Changes to an antibody Fv designed against translation initiation factor IF-2

The target was translation initiation factor IF-2 from Aurantimonadaceae, possibly a single domain of it.

Target sequence: MAKGIDSAIDSVSERVEGICEFLHELDSGKPVDEQALKTAVHDCANVSQSMKSLKRVAERLESQRKPSK

Starting Fv, numbered sequentially along each chain: VH: QVQLQQSGPELVRPGVSVKISCKGSGYTYDELVMHWVKQSHAKSLEWIGVFWSQNGQANYNQKFKGRATMTVDKSSSTAYMELARLTSEDSAIYYCARRDPKSPSFSRMEYWGQGTSVTVSS VL: DIVLTQSPASLAVSLGQRATISCRASESLKKGIVNFLNWFQQKPGQPPKLLISAAKRLKSGVPARFIGSGSGTDFSLNIHPVEEDDTAMYFCQQHIKYPFTFGGGTKLEIK

The two are predicted to dock like this:
Amino acid sequence: MAKGIDSAIDSVSERVEGICEFLHELDSGKPVDEQALKTAVHDCANVSQSMKSLKRVAERLESQRKPSK
Amino acid sequence: QVQLQQSGPELVRPGVSVKISCKGSGYTYDELVMHWVKQSHAKSLEWIGVFWSQNGQANYNQKFKGRATMTVDKSSSTAYMELARLTSEDSAIYYCARRDPKSPSFSRMEYWGQGTSVTVSS
Amino acid sequence: DIVLTQSPASLAVSLGQRATISCRASESLKKGIVNFLNWFQQKPGQPPKLLISAAKRLKSGVPARFIGSGSGTDFSLNIHPVEEDDTAMYFCQQHIKYPFTFGGGTKLEIK
């Protein structure tokens, strides 16, 4: 379970890094590549969905933890 | 799967031009963004530039501006780089390289051609 | 132009030991959360192969013994344990601004 969460977090990070690179390319005055834009939009949706899934997993894990430390 | 196949070796005299081809497969023909890289005998790598087939724009390294010309034939999915007024310092291996078509980033050189050896004999 | 200085120019490492390759940039390669630095491996007779993007992100199919680290202007590639197949040239490369530039390369040999 924890290994799957780490892998999911790594996957989200990789997608965010790709989106940031694309935004940097646009900010430096590059023409908009329509296919790259569609890919970036798709990756944003994937990140959003992955974050919702990670939140549900984290809520389950938190509800299973002992309350004290 | 992306594959890039370059044209064969060139042996030329100083002062002429060479035109290297790079034929791609495994991606859509509508969006070719192609980088070109020179590797000299000392193994050093130099970025020549990038060409955007969608709008015909290019960015050249200043070292090659005016001598290098990058183009694309979309119908054959083939990129070209022509280098003019060759000298012995242009003897090198020339590569084409491109991004992963599933990535929004153009500037990662994920896939490379096999290289084209150019020898300028004096 | 951003100058990337690699060190050492060559090194020989015994099987199973650690190889460390340094790359220093003349300007920061970081914008936002991304370091715009790649590591390439080039075996004799082959084109360069992308090993690591964004300073630390292993490409699919690259063994976990390759570890990229660093941020801003100072970066390193660690290989541990070194294997016979690691004999190659290694280049760092920046893509934060034009022209894109490469380090001078590091030749790794297995003694």
């Amino acid at each position: 379970m924890a290994k799957g969460i780490d892998s999911a977090i790594d996957s989200v990070s990789e997608r965010v890094e790709g989106i940031c690179e694309f935004l940097h390319e646009l900010d430096s005055g590059k023409p908009v590549d329509e296919q790259a834009l569609k890919t970036a939009v798709h990756d944003c949706a994937n990140v959003s969905q992955s974050m919702k899934s990670l939140k549900r997993v984290a809520e389950r894990l938190e509800s299973q933890r002992k309350p004290s430390k | 799967q992306v594959q890039l196949q370059q044209s064969g070796p060139e042996l030329v005299r100083p002062g002429v031009s060479v035109k290297i081809s790079c034929k791609g497969s495994g991606y859509t023909y509508d969006e070719l963004v192609m980088h070109w890289v020179k590797q000299s005998h000392a193994k050093s790598l130099e970025w020549i530039g990038v060409f955007w087939s969608q709008n015909g724009q290019a960015n050249y390294n200043q070292k090659f501006k005016g001598r290098a010309t990058m183009t694309v034939d979309k119908s054959s999915s083939t990129a070209y780089m022509e280098l003019a007024r060759l000298t012995s310092e242009d003897s090198a291996i020339y590569y084409c390289a491109r991004r992963d078509p599933k990535s929004p980033s153009f500037s990662r050189m994920e896939y490379w051609g096999q290289g084209t050896s150019v020898t300028v004999s004096s | 132009d951003i100058v990337l200085t690699q060190s050492p120019a060559s090194l020989a490492v015994s099987l199973g030991q650690r190889a460390t390759i340094s790359c220093r940039a003349s300007e920061s390669l970081k914008k936002g959360i991304v370091n715009f630095l790649n590591w390439f491996q080039q075996k004799p007779g082959q084109p360069p192969k992308l090993l690591i993007s964004a300073a630390k992100r292993l490409k699919s199919g690259v063994p976990a013994r390759f570890i990229g680290s660093g941020s801003g202007t100072d970066f390193s590639l660690n290989i541990h344990p070194v294997e016979e197949d690691d004999t190659a040239m290694y280049f760092c490369q920046q893509h934060i601004k034009y022209p894109f530039t490469f380090g001078g390369g590091t030749k790794l040999e297995i003694k």

All structures and effects on binding described here were computed, not measured.

1. The first mutant was heavy-chain S107→R, in CDR-H3, where the serine lay against target E25 and hydrogen-bonded to it through both backbone and side chain. The change was predicted to weaken binding, and the serine stayed. The mutant could not be placed reliably on the target, but the lost hydroxyl and added bulk were plausible causes.

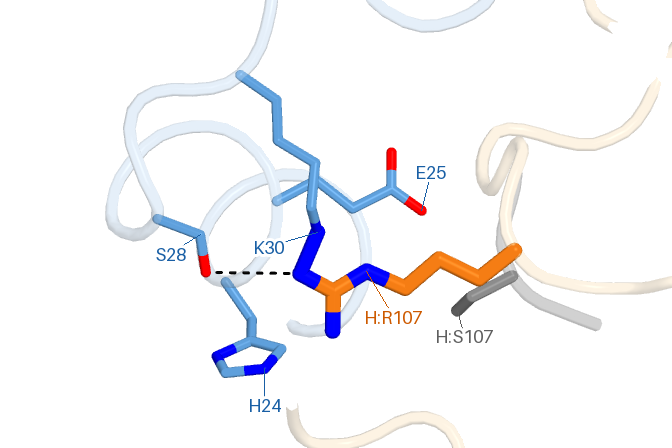
Heavy-chain S107→R near target H24, E25, S28 and K30, with the old side chain gray, the new one orange and target residues blue. Throughout, dashed lines are the polar contacts of just the one model drawn; only those that persist from model to model count as bonds in the text.

2. Light-chain V34→G removed a CDR-L1 side chain that rested on target E17 and C20. This mutant came out behind in the prediction and was dropped. Its modelled complex was too uncertain to read; glycine may have left a gap against the helix or loosened the loop.

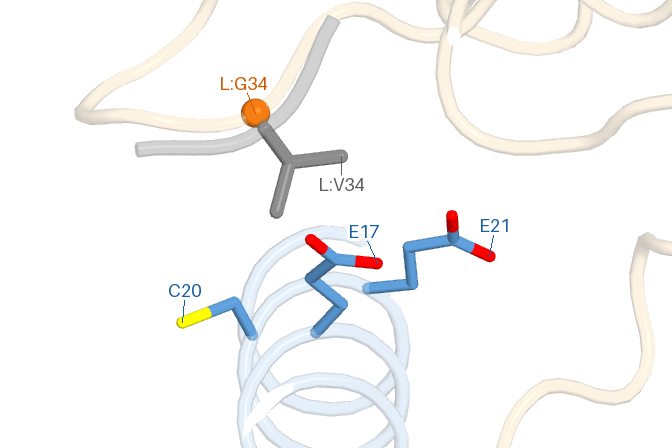
Light-chain V34→G beside target E17, C20 and E21.

3. Light-chain R57→W replaced a CDR-L2 arginine that touched target S13 and E14 and formed a salt bridge with E17. It was predicted to strengthen binding and entered the parent sequence. The tryptophan lay along target D10, S13, E14 and E17, with a hydrogen bond to E17. Covering successive helical turns with a broad ring probably outweighed the lost charge pair.

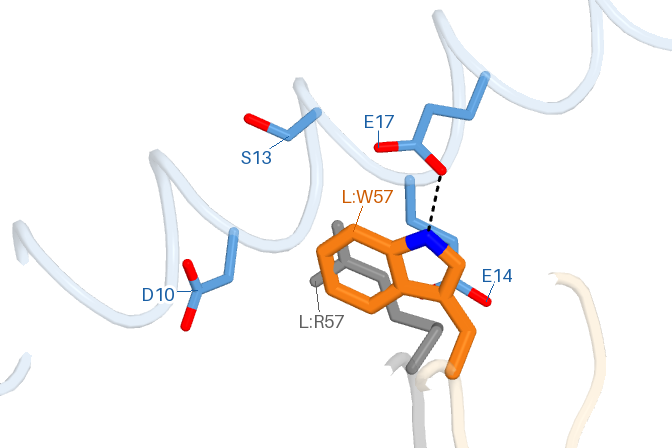
Light-chain R57→W with target D10, S13, E14 and E17.

4. Light-chain Y98→L altered the CDR-L3 residue that leaned on target K30. Predicted binding hardly moved, so the parent sequence stood. Leucine met the same lysine, suggesting that this contact did not require an aromatic ring.

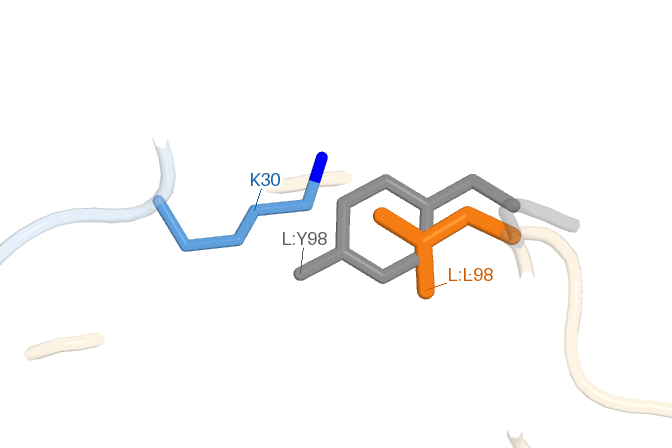
Light-chain Y98→L next to target K30.

5. Heavy-chain R108→T exchanged the CDR-H3 arginine that formed a salt bridge with target E21. The mutant fell far behind in the prediction and was discarded. No dependable bound arrangement emerged. A short, neutral threonine could offer neither arginine's reach nor its charge, so the bridge was probably an important anchor.

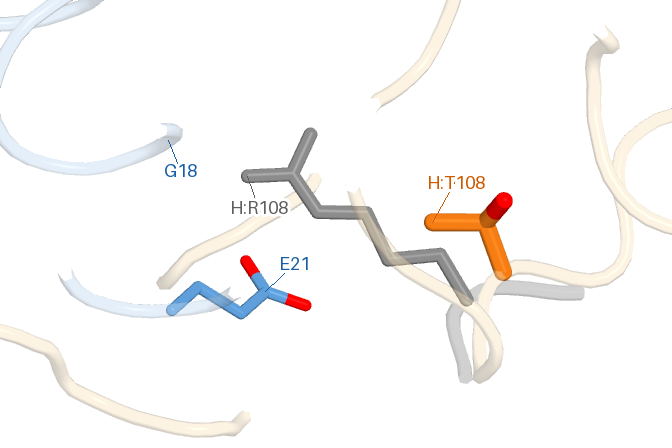
Heavy-chain R108→T near target G18 and E21.

6. Heavy-chain F106→T replaced a CDR-H3 ring that contacted target F22, E25, L26, K30 and D33, at a position whose backbone hydrogen-bonded to E25. It came out ahead in the prediction and was carried forward. Threonine gave up the ring's contacts, but kept the backbone bond and added its own hydrogen bond to E25. A small hydroxyl donor apparently suited this carboxylate better than a large hydrophobic group did.

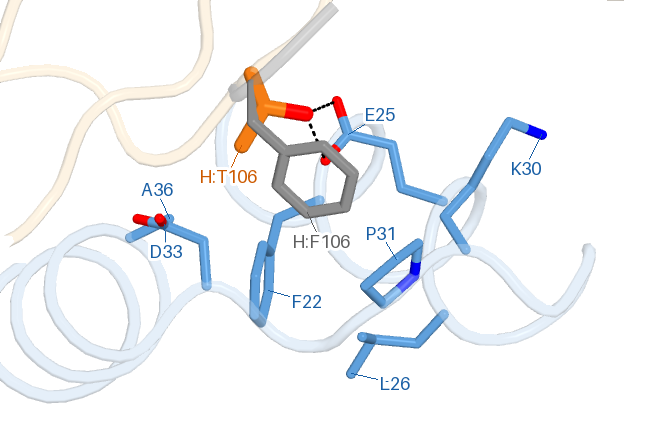
Heavy-chain F106→T among target F22, E25, L26, K30 and D33.

7. Heavy-chain P104→T changed a CDR-H3 proline nestled against target G18, F22, T39 and A40. The prediction was level with the parent sequence, which kept its proline. Threonine still touched F22, T39 and A40 and hydrogen-bonded to the backbone of G18, so either compact residue seemed able to fill this space.

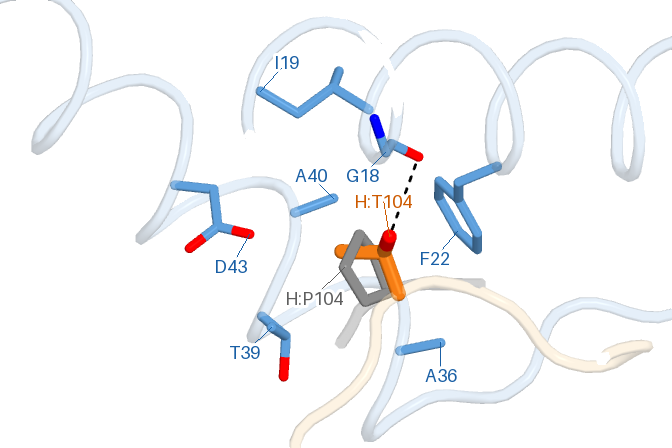
Heavy-chain P104→T with target G18, F22, T39 and A40.

8. Light-chain Y98→L came up again, now with heavy-chain T106 in place and the tyrosine still against target K30. Predicted binding was again essentially unchanged, and the change was not kept. Leucine preserved the lysine contact. Elsewhere, light-chain K31 gained a salt bridge to target D27 while heavy-chain R99 lost its bridge to target D33, perhaps an even trade.

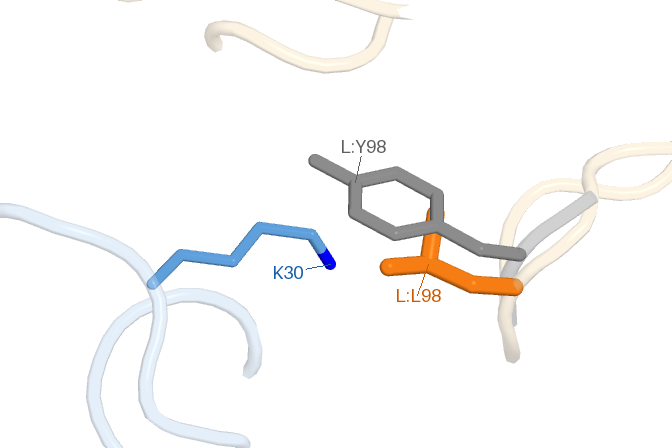
Light-chain Y98→L alongside target K30.

9. Light-chain A54→H enlarged a CDR-L2 residue that only grazed target E17 and E21. The mutant came out neither ahead nor behind in the prediction, and alanine remained. Histidine pressed against both glutamates and hydrogen-bonded to them, but heavy-chain S105 and light-chain V34 lost their packing with target E21. The new contacts may simply have displaced existing ones.

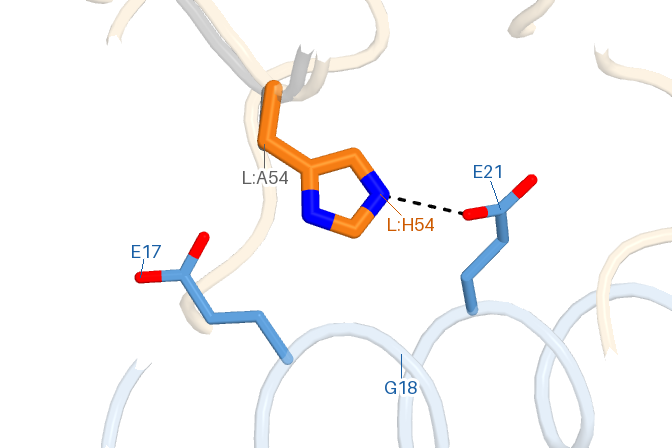
Light-chain A54→H near target E17, G18 and E21.

10. Heavy-chain S105→K replaced a CDR-H3 serine that sat against target E21 and hydrogen-bonded to it. Binding was predicted to weaken, leaving the parent sequence as it was. Lysine touched target G18 and E21 but formed neither a hydrogen bond nor a salt bridge. An opposite charge was apparently no substitute for a well-placed hydroxyl.

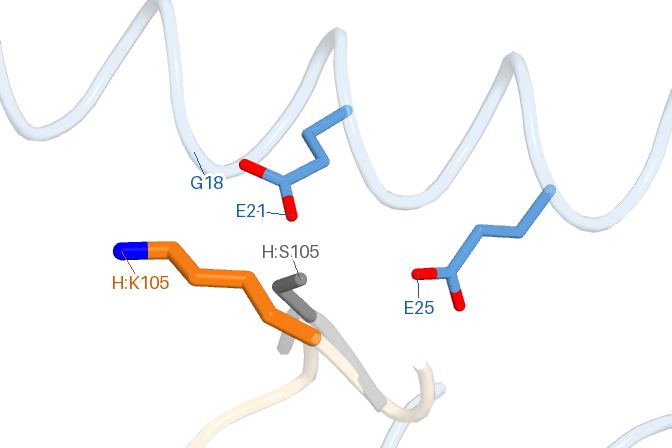
Heavy-chain S105→K with target G18, E21 and E25.

11. Light-chain Y98→W put a larger ring where tyrosine met target K30. It made no appreciable difference to predicted binding and was not adopted. Tryptophan reached only that same lysine, so, as with leucine, size seemed to matter little here.

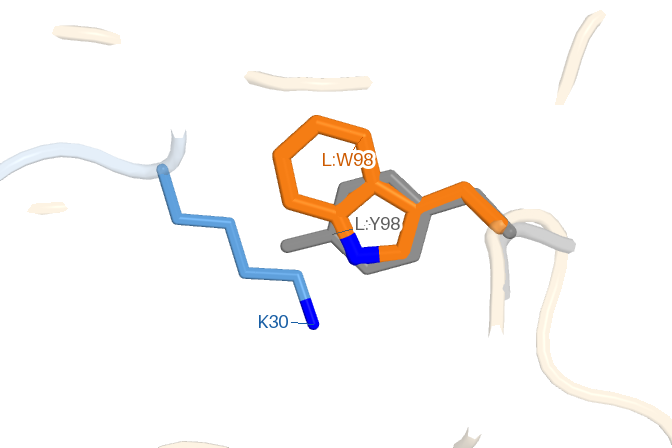
Light-chain Y98→W beside target K30.

12. Heavy-chain R99→E reversed the charge of a CDR-H3 residue that formed a salt bridge with target D33 and touched A36. The mutant roughly tied with the parent sequence in the prediction, and arginine stayed. Glutamate made no persistent target contact, while light-chain K31 gained bonds to target H24 and D27. Either the original bridge contributed little or such adjustments compensated.

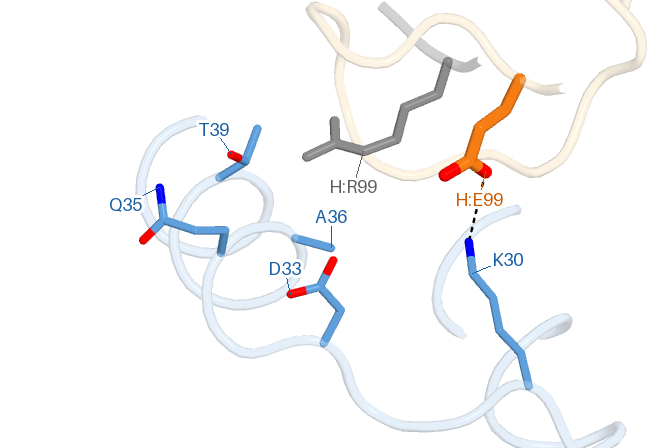
Heavy-chain R99→E near target K30, D33, Q35 and A36.

13. The next mutant combined heavy-chain S103→F/light-chain V34→T. The CDR-H3 serine had just brushed target T39, and the valine lay on target E17 and E21. Together they were predicted to weaken binding, and neither was retained. Phenylalanine only skimmed target E14, R15 and T39, while threonine held E21 but lost E17. A poorly buried ring or reduced packing on the helix could have been responsible; the pair did not separate the two.

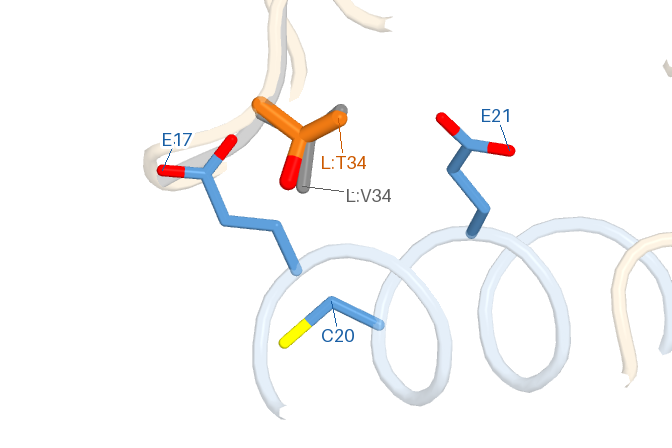
Light-chain V34→T with target E17, C20 and E21.

14. Heavy-chain S103→L/light-chain Y98→E changed the same serine near target T39 along with the tyrosine against target K30. This mutant came out ahead in the prediction and became the parent sequence. Leucine remained marginal to T39, whereas glutamate formed a salt bridge with K30. Heavy-chain S107 and R108 also settled against target E25 and E21, respectively. The new charge pair was an attractive explanation, but neither change was tested alone.

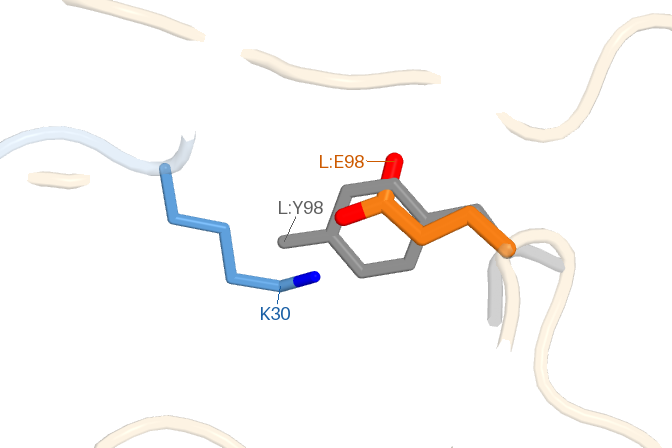
Light-chain Y98→E next to target K30.

15. Heavy-chain E31→K/P101→G altered a CDR-H1 glutamate close to the like charges of target D33 and E34, and a CDR-H3 proline in faint contact with target T39. The prediction put the pair behind, and both were dropped. Lysine formed a salt bridge with E34 and the glycine backbone hydrogen-bonded to T39, yet heavy-chain S107 and R108 lost their packing with target E25 and E21. A more flexible loop might have cost more than the new bonds gained, though neither change could be singled out.

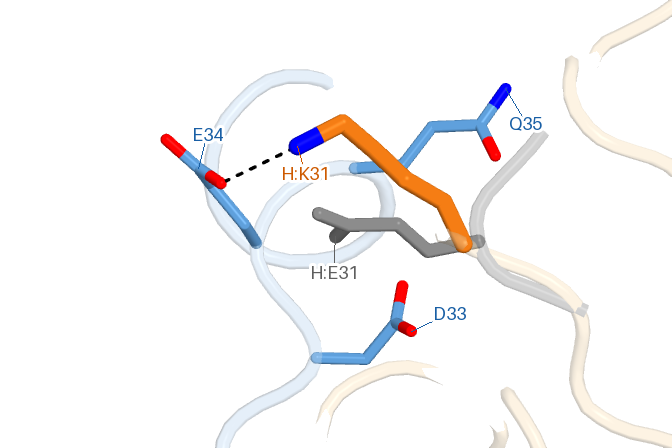
Heavy-chain E31→K near target D33, E34 and Q35.

16. Heavy-chain T106→K replaced the threonine that hydrogen-bonded to target E25 through backbone and hydroxyl. It was predicted to weaken binding greatly, so threonine was kept. Lysine retained the backbone bond but reached toward target D33 and the backbone of P31. The side-chain bond to E25 disappeared, as did the packing of heavy-chain S107 there, again suggesting that this glutamate favored short hydroxyl donors.

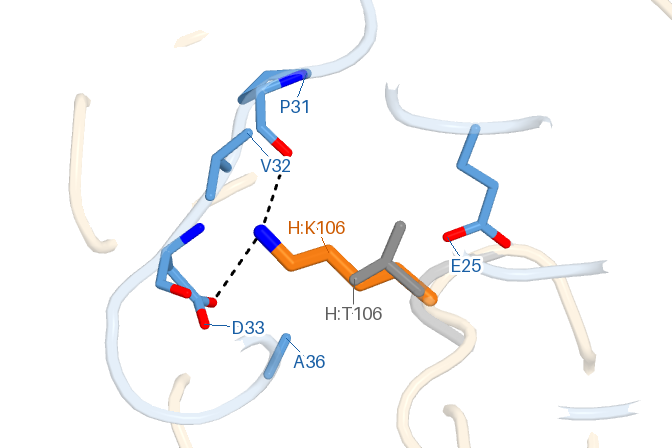
Heavy-chain T106→K with target E25, P31, V32 and D33.

17. Heavy-chain S107→A/light-chain V34→I changed the serine hydrogen-bonded to target E25 and the valine touching target E17, C20 and E21. The mutant came out behind in the prediction and was set aside. Alanine kept only the backbone bond to E25. Isoleucine lost E21, and neighboring light-chain I33 lost its contacts with target E17 and C20. The missing hydroxyl, crowding in CDR-L1 or both could have explained the result.

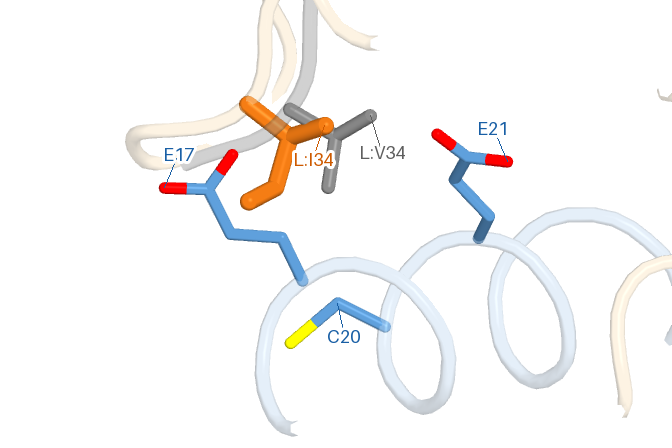
Light-chain V34→I beside target E17, C20 and E21.

The best design was mutant 14, carrying heavy-chain S103→L/F106→T and light-chain R57→W/Y98→E. It came out far ahead of the starting Fv in the prediction, with a confidently modelled interface.

Final Fv: VH: QVQLQQSGPELVRPGVSVKISCKGSGYTYDELVMHWVKQSHAKSLEWIGVFWSQNGQANYNQKFKGRATMTVDKSSSTAYMELARLTSEDSAIYYCARRDPKLPSTSRMEYWGQGTSVTVSS VL: DIVLTQSPASLAVSLGQRATISCRASESLKKGIVNFLNWFQQKPGQPPKLLISAAKWLKSGVPARFIGSGSGTDFSLNIHPVEEDDTAMYFCQQHIKEPFTFGGGTKLEIK

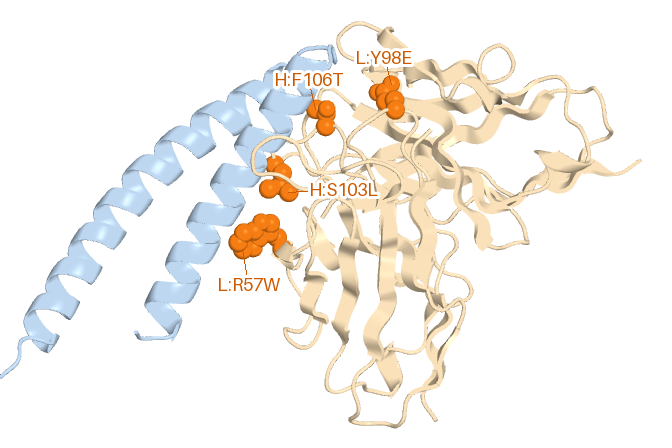
The whole final complex, with the target pale blue, the Fv pale orange and side chains that differ from the start as orange spheres.

Against this target, the predictions favored a binder that engaged an acidic helical face, above all target E21 and E25. That meant arginine at heavy-chain 108 and short hydroxyl side chains at heavy-chain 105 to 107, with compact proline or threonine at heavy-chain 104 against target F22, T39 and A40. Toward target E17, they favored tryptophan at light-chain 57 and valine at light-chain 34. Light-chain 98 tolerated varied side chains; glutamate opposite target K30 was favored, though only tested together with heavy-chain L103.

The predictions argued against long basic residues at heavy-chain 105 to 107, despite the nearby acids, and against giving up heavy-chain R108 or stripping light-chain 34 to glycine. New bonds elsewhere brought no predicted gain when the packing around target E21 and E25 was lost in exchange.